# Substitutions in a minibinder designed against a Pseudonocardia polyketide cyclase

Target, a polyketide cyclase (possibly one domain of it) from an unclassified Pseudonocardia: MRTPTASATTTVAASPETVYHLVSDLPRMGEWSPENTGGRWVGTPTGPVVGARFAGTNRRGLRRWPTTTVVTDATPGRRFAFETRLGPVTAAEWIYEITPTGTGCEVTESWVDLRRAPVVAIGRVVTGVRDRAAFTRDMLTTTLEKLKATAERED

Starting design, a 70-residue minibinder: NEDEKMAAAFRILESAIAEVNAALEAGDEEAVQEAIRRMVEKMRKNPILRKMLPSFKEALKEAGYDVDDQ

Structure prediction before any mutation:
Amino acid sequence: MRTPTASATTTVAASPETVYHLVSDLPRMGEWSPENTGGRWVGTPTGPVVGARFAGTNRRGLRRWPTTTVVTDATPGRRFAFETRLGPVTAAEWIYEITPTGTGCEVTESWVDLRRAPVVAIGRVVTGVRDRAAFTRDMLTTTLEKLKATAERED
Amino acid sequence: NEDEKMAAAFRILESAIAEVNAALEAGDEEAVQEAIRRMVEKMRKNPILRKMLPSFKEALKEAGYDVDDQ
């Protein structure tokens, strides 16, 4: 497992299964992601299994861009991970780890920056985010708070 | 339509980035620089990417790459 570039943890008063179903439902990612607005599963398999591909749509202000997501771990109630790609080039890995507690679960969201310098430069122009690592660190807590609220409501 | 043109522009950009990435993985500094020049040329030829080209060139220069044409 790669060392995360940024991560955050929160406690959730909902079952690990409720949280897993949310984080693995990539079409709903826009409900807690700062930039992703959703998307669709493409090709086969269609759904949150390892190797599944998801065509993501993203927005920041007036800027929009597509992403390709490939599921790399789908362990129900425990872990869901995926890579964000620009064509064949892996730009990042996202990891959700879910640990049962006595009254719900602990959820860790991790981001691994895999970009090389030219991809970093292009991404700054396309997304308008000059410092992706700082942006991601700032947004992890907000993202987890939204996920927590949704999970506790739907549990 | 404009959504289709935008998608096509991003496919061009993704392909060019893949070439740069392949050169980076090979550890070939001259190939990286050449792949970046080819990327700039592809961007110049696409109406949508051309609009972003001045910003792309500035960002690439800041990262240490030569983006000027001969």

The site centres on a largely nonpolar target helix bearing Pro118, Ala121, Ile122, Val125 and Val126. Nearby lie the target's Trp65 and Pro66, its Leu86–Val89 segment, and its Arg124 and Arg130. The starting design meets this surface with helices 1 and 3. All structures and outcomes here are computed, and none has been tested by experiment.

## 1. Ala59→Lys/Leu60→Met

The modelled interface deteriorates sharply, and the starting design remains the running best. In binder helix 3, Ala59 rests on target Ala121, which Leu60 only grazes. The mutant has no reliable placement on the target. Lysine may be repelled by the nearby target Arg124 and Arg130, although the methionine could also contribute.

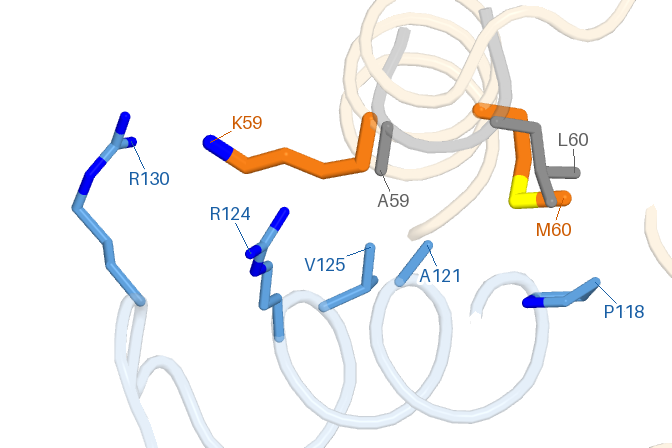
Ala59→Lys/Leu60→Met near target Ala121, Arg124 and Arg130, with old side chains gray, new ones orange and target residues blue. These views use one predicted model apiece and draw its polar contacts as dashes; the discussion ignores those that don't recur across predictions.

## 2. Phe10→Tyr/Glu14→Lys

This mutant comes out far behind in the prediction. In binder helix 1, Phe10 lies against target Trp65, Pro66 and Val126, and Glu14 against target Leu86 and Gly87. No convincing complex emerges after the change. A hydroxyl may be poorly accommodated in the nonpolar patch, but its effect cannot be separated from the charge reversal.

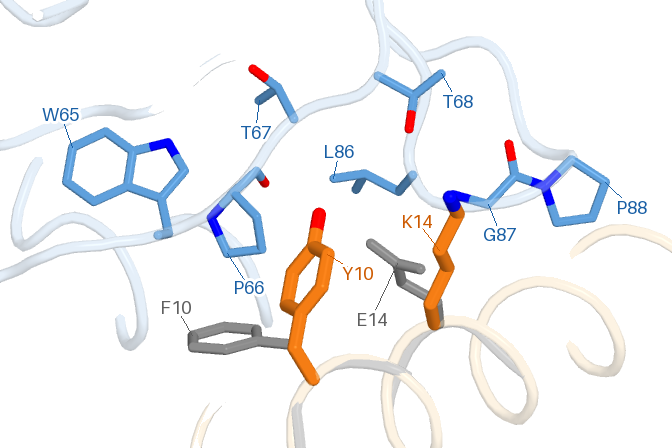
Phe10→Tyr/Glu14→Lys overlaid on the earlier pose, beside target Trp65, Pro66, Leu86 and Gly87.

## 3. Ser55→Gln/Phe56→Leu

The prediction is essentially unchanged, and neither substitution is kept. Binder Gln55 touches target Val125, as serine does. Leu56 retains phenylalanine's contacts with target Ile122 and Val125 but trades Val126 for Ala121. Meanwhile, binder Met52 reaches target Val126, Leu60 settles on target Ala121, and Asp3 forms a salt bridge with target Arg64. These adjustments may offset the loss of the ring.

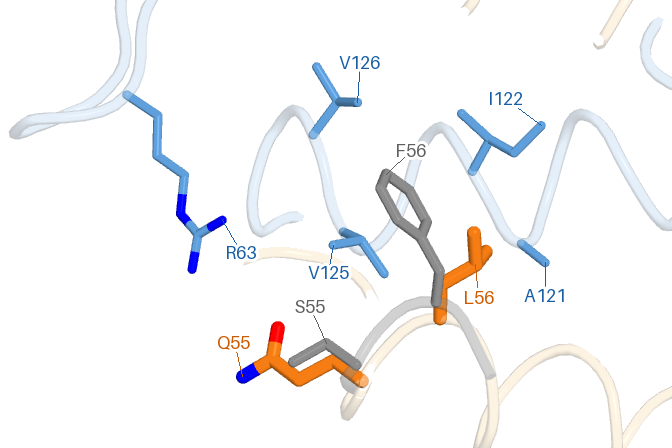
Ser55→Gln/Phe56→Leu with target Ala121, Ile122, Val125 and Val126.

## 4. Asp3→Glu

A large deterioration of the modelled interface follows. Asp3, near the start of binder helix 1, has no persistent target contact in the running best, yet lengthening it by one methylene leaves the binding mode unresolved. The contacts do not explain this result.

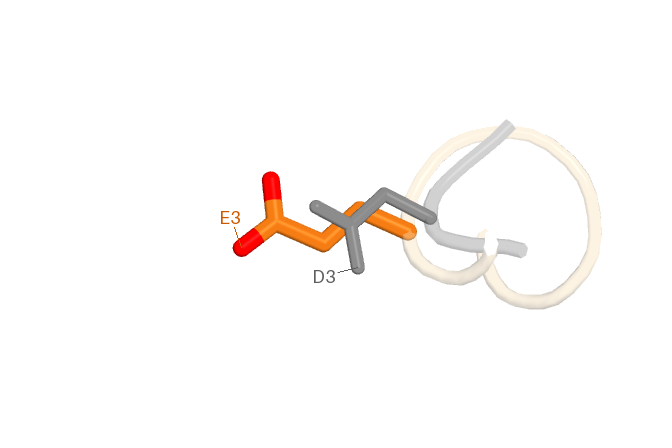
Asp3→Glu overlaid on the earlier pose, with no target residue close enough to draw.

## 5. Leu24→Tyr

Tyrosine puts the design far behind in the prediction. Leu24, late in binder helix 1, makes a nonpolar contact with target Pro118, whereas the mutant cannot be placed with confidence. A long, rigid ring may fit poorly where the branched leucine sits.

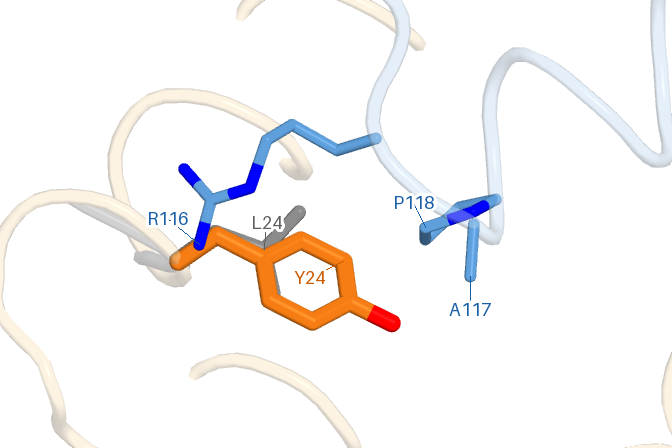
Leu24→Tyr overlaid on the earlier pose, near target Arg116, Ala117 and Pro118.

## 6. Glu14→Trp/Ala59→Trp

The modelled interface deteriorates severely. Binder Glu14 lies against target Leu86 and Gly87, and Ala59 against target Ala121; with both replaced, no dependable arrangement is found. Target glycine and alanine let a partner approach closely, so a bulky indole at either position could force the surfaces apart.

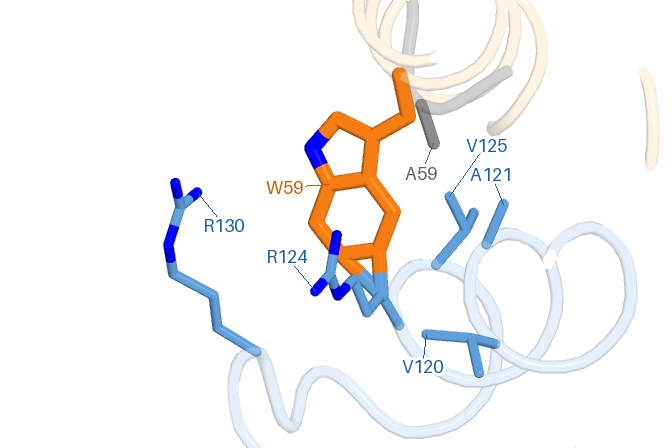
Ala59→Trp among target Ala121, Arg124, Val125 and Arg130.

## 7. Phe10→Tyr/Ala59→Gly

In the prediction, the pair falls well behind the running best. The mutant has no trustworthy pose to compare with binder Phe10 on target Trp65, Pro66 and Val126. Tyr10 now appears in two unfavorable mutants, though never alone. Gly59 also removes the methyl group that meets target Ala121 and may loosen helix 3.

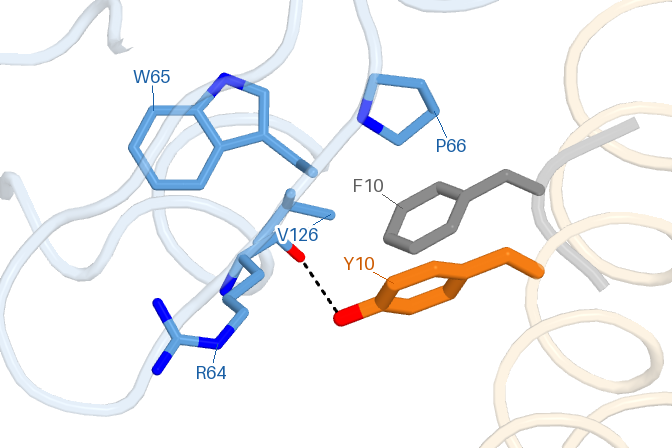
Phe10→Tyr beside target Trp65, Pro66 and Val126.

## 8. Glu62→Trp

With this substitution, the modelled interface deteriorates greatly. Glu62, in binder helix 3, forms salt bridges with target Arg124 and Arg130. Neutral tryptophan cannot make these, and the mutant's position on the target becomes uncertain. This suggests that an acid facing the two arginines helps hold the design in place.

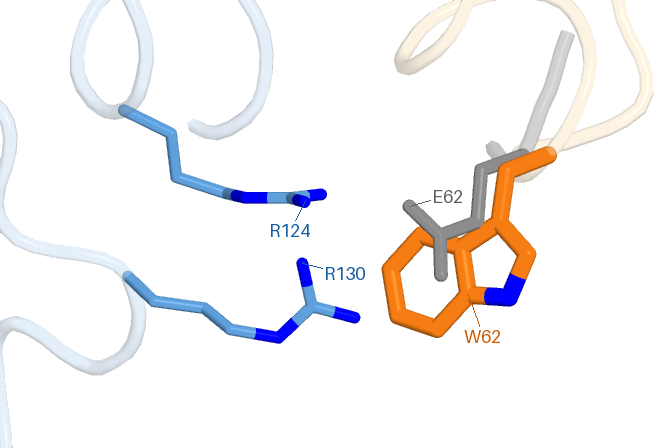
Glu62→Trp overlaid on the earlier pose, facing target Arg124 and Arg130.

## 9. Met6→Tyr/Ala59→Glu

The modelled interface improves, and this mutant becomes the running best. Binder Met6 has no lasting target contact, whereas Tyr6 lies against target Arg64 and hydrogen-bonds to its backbone. Glu59 keeps the contact with target Ala121, leans on target Arg124, and forms salt bridges with both Arg124 and Arg130. Charge complementarity would fit the poorer results with lysine, tryptophan and glycine here, but either substitution may supply the gain.

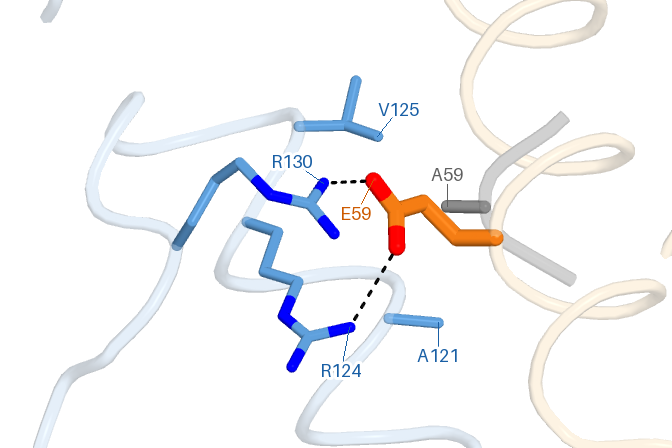
Ala59→Glu with target Ala121, Arg124 and Arg130.

## 10. Ser55→Glu/Ala63→Val

This pair comes out ahead in the prediction, and both substitutions are carried forward. In binder helix 3, Ala63 scarcely reaches target Ala117, while Val63 sits firmly against it, plausibly filling a small gap. Glu55 preserves serine's contact with target Val125 and adds negative charge near an arginine-rich surface, though it makes no salt bridge. Their separate contributions are unknown.

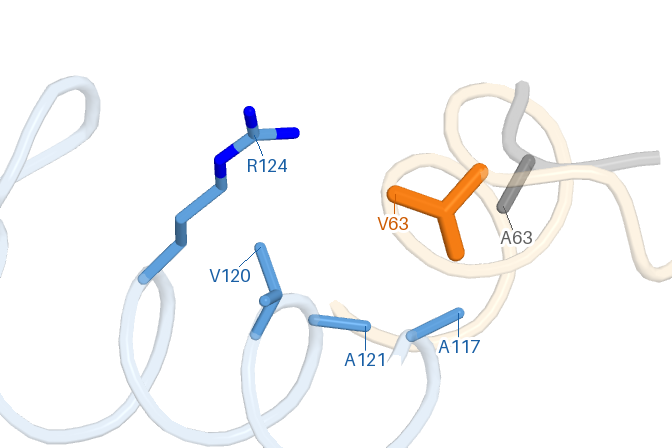
Ala63→Val near target Ala117, Val120 and Ala121.

## 11. Ala18→Glu/Phe56→Met

Here the modelled interface deteriorates markedly. Binder Glu18 still touches target Pro88, but brings a charge to a nonpolar contact. Phe56 covers target Ala121 and Ile122 in the running best, whereas Met56 shifts to Ile122 and Val125.

Binder Met39 gains a contact with target Ile122, but Leu13 loses its own. Binder Glu14 also leaves target Leu86, and Tyr6 loses its hydrogen bond to target Arg64. Either substitution may therefore have unsettled helix 1.

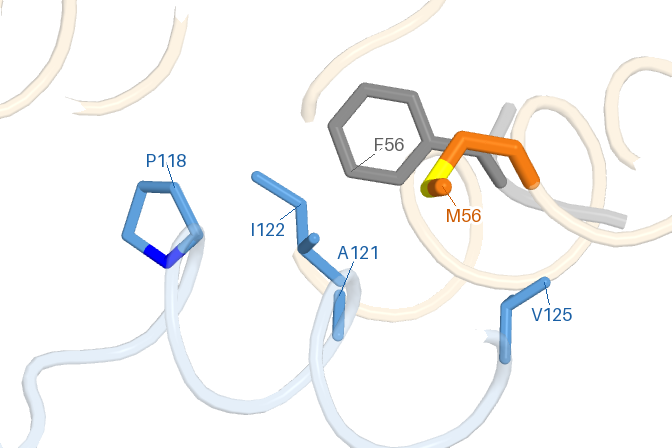
Phe56→Met against target Ala121, Ile122 and Val125.

## 12. Leu13→Lys/Leu24→Met

The prediction places this mutant far behind, with no well-defined complex. In the running best, binder Leu13 meets target Ile122, and Leu24 meets target Arg116 and Pro118. Burying a lysine against isoleucine is probably costly, although the more flexible Met24 may also matter.

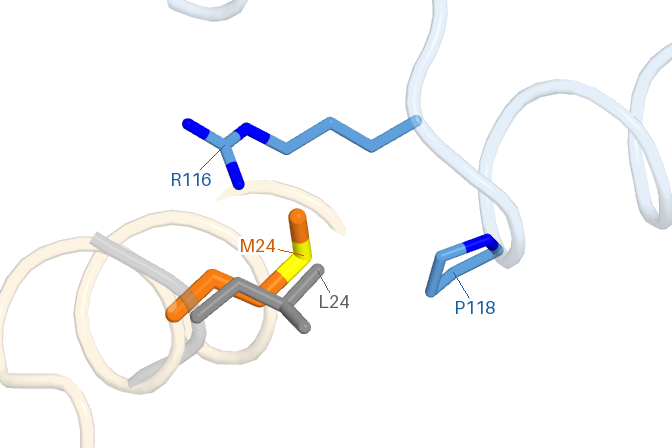
Leu24→Met overlaid on the earlier pose, beside target Arg116 and Pro118.

## 13. Phe10→Pro/Glu59→Lys

The modelled interface deteriorates steeply, and no credible docking remains. Proline removes the binder ring that covers target Trp65, Pro66 and Val126, and tends to disrupt helices. Lys59 replaces salt bridges to target Arg124 and Arg130 with likely repulsion. Either change could account for the loss.

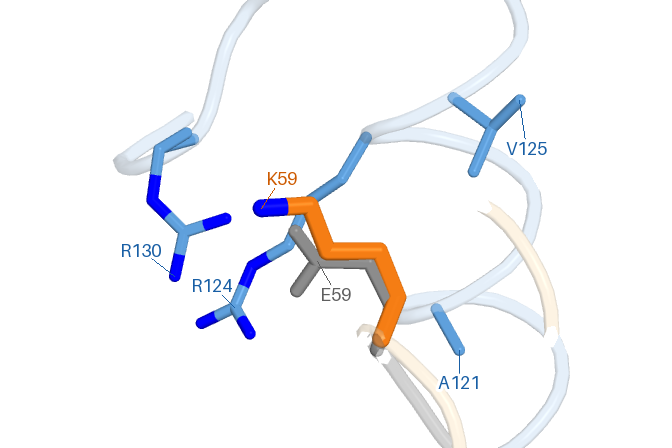
Glu59→Lys overlaid on the earlier pose, near target Ala121, Arg124 and Arg130.

## 14. Ile17→Leu

Leucine comes out ahead in the prediction and joins the running best. Both side chains, in the middle of binder helix 1, touch target Leu86 and Ile122, so the contacts alone do not account for the gain. Leucine branches farther from the backbone and favors helices more strongly, which may give a better fit.

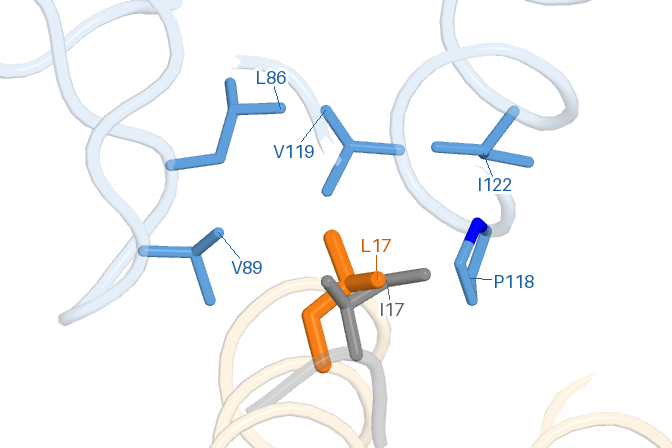
Ile17→Leu among target Leu86, Val89, Pro118 and Ile122.

## 15. Leu17→Val/Val63→Met

A large setback for the modelled interface results. Binder Val17 keeps target Leu86 and Ile122 and adds Pro118. Met63 extends beyond target Ala117 to Val120 and Ala121, while binder loop residue Tyr65 moves from target Pro118 to Ala117. Touching more residues evidently need not mean a better fit. Valine restores the β-branching of isoleucine, and methionine may displace the neighboring loop, but neither effect is isolated.

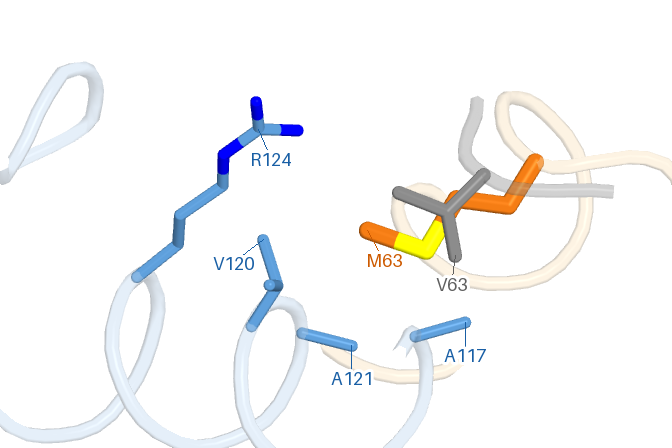
Val63→Met near target Ala117, Val120 and Ala121.

## 16. Asp3→Glu

On the current running best, this substitution comes out far behind in the prediction. Binder Asp3 now forms a salt bridge with target Arg64, and the Glu3 mutant cannot be positioned reliably. Glutamate retains the charge and also fares poorly when no bridge exists (mutant 4), so the bridge is not a sufficient explanation.

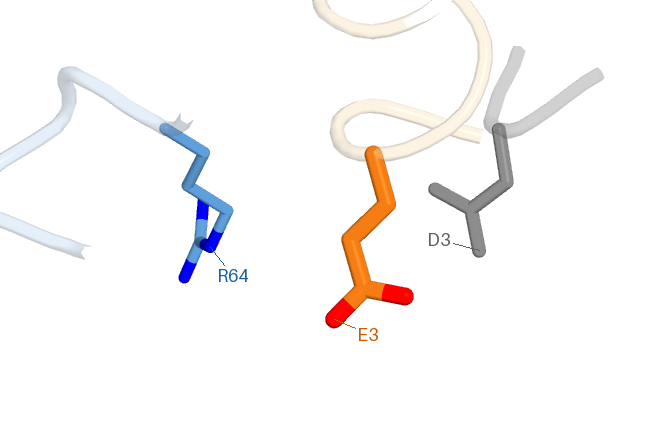
Asp3→Glu beside target Arg64.

## 17. Asn21→Glu/Asp68→Ser

The modelled interface improves, and the running best takes on both substitutions. Glu21, in binder helix 1, keeps asparagine's contact with target Val89 and also reaches target Arg116. A longer, acidic side chain plausibly suits that arginine, although no salt bridge forms between them. Binder Leu17 loses touch with target Leu86. Loop position 68 has no stable target contact before or after, but an indirect effect remains possible.

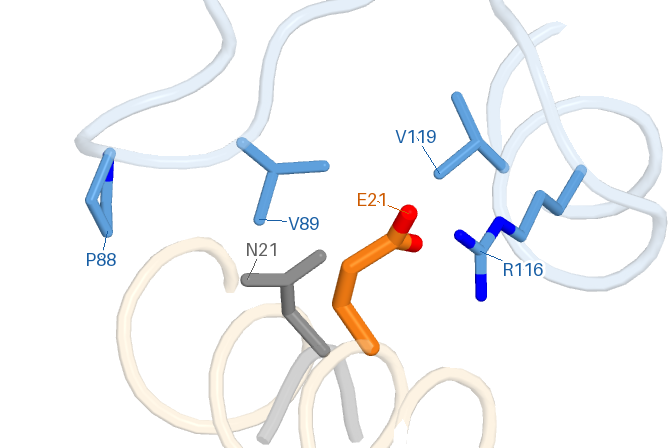
Asn21→Glu with target Pro88, Val89 and Arg116.

## 18. Phe10→Ile/Glu55→Val

This mutant trails the running best by a wide margin in the prediction. Binder Ile10 retains target Pro66 but loses Trp65 and Val126, suggesting that it cannot span the patch as phenylalanine does. Val55 only brushes target Val125, which Glu55 contacts fully. Binder Phe56 picks up Val125, while Glu21 loses target Arg116. Both shorter side chains may contribute to the decline.

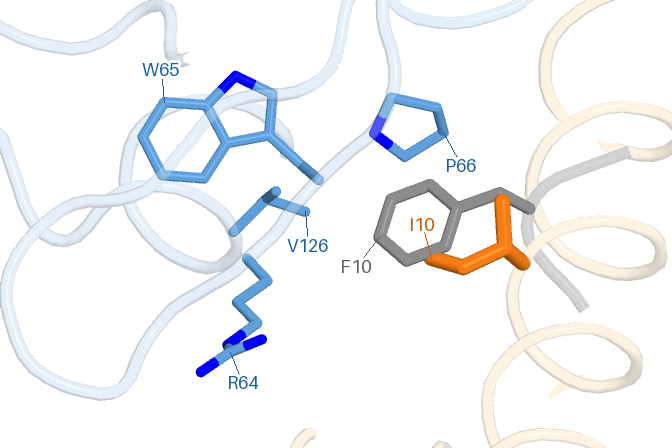
Phe10→Ile beside target Trp65, Pro66 and Val126.

## The final design and the target's preferences

The best design overall is mutant 17: NEDEKYAAAFRILESALAEVEAALEAGDEEAVQEAIRRMVEKMRKNPILRKMLPEFKEELKEVGYDVSDQ

It carries Met6→Tyr/Ile17→Leu/Asn21→Glu/Ser55→Glu/Ala59→Glu/Ala63→Val/Asp68→Ser. Its interface is predicted with confidence and comes out far ahead of the starting design's.

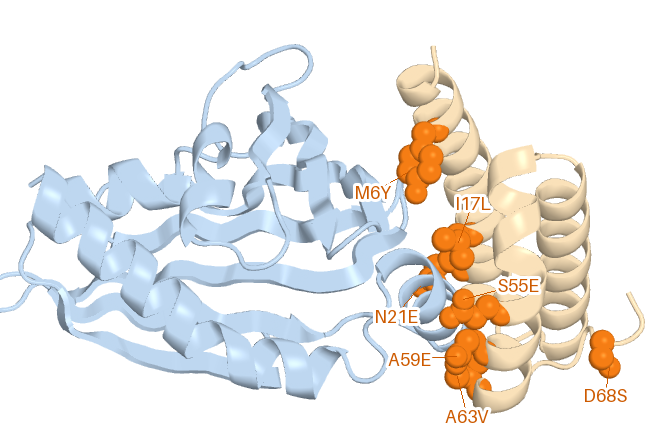
The final complex, with the target pale blue, the binder pale orange and side chains that differ from the start as orange spheres.

The predictions favor a closely fitted nonpolar center. Binder Leu13, Leu17 and Phe56 surround target Ile122, while Val20, Leu24 and Tyr65 cover target Pro118. Binder Phe10 spans target Trp65, Pro66 and Val126, and Met52 meets target Val125 and Val126. Compact binder residues appear to suit the margins, with Ala18 on target Pro88 and Val63 on target Ala117.

Around this center, the predictions favor acids facing the target's arginines. Binder Glu59 pairs with Arg124 and Arg130, Asp3 with Arg64, and Glu25 with Arg116, which Glu21 also touches. Binder Tyr6 and Glu14 hydrogen-bond to the target backbone at Arg64 and Gly87, respectively.

Single substitutions argue against glutamate at binder position 3, tyrosine at 24 and tryptophan at 62. Paired substitutions argue, less decisively, against replacing Phe10, placing lysine at 13, 14 or 59, introducing tryptophan at 14 or 59, and using β-branched residues in place of Leu17.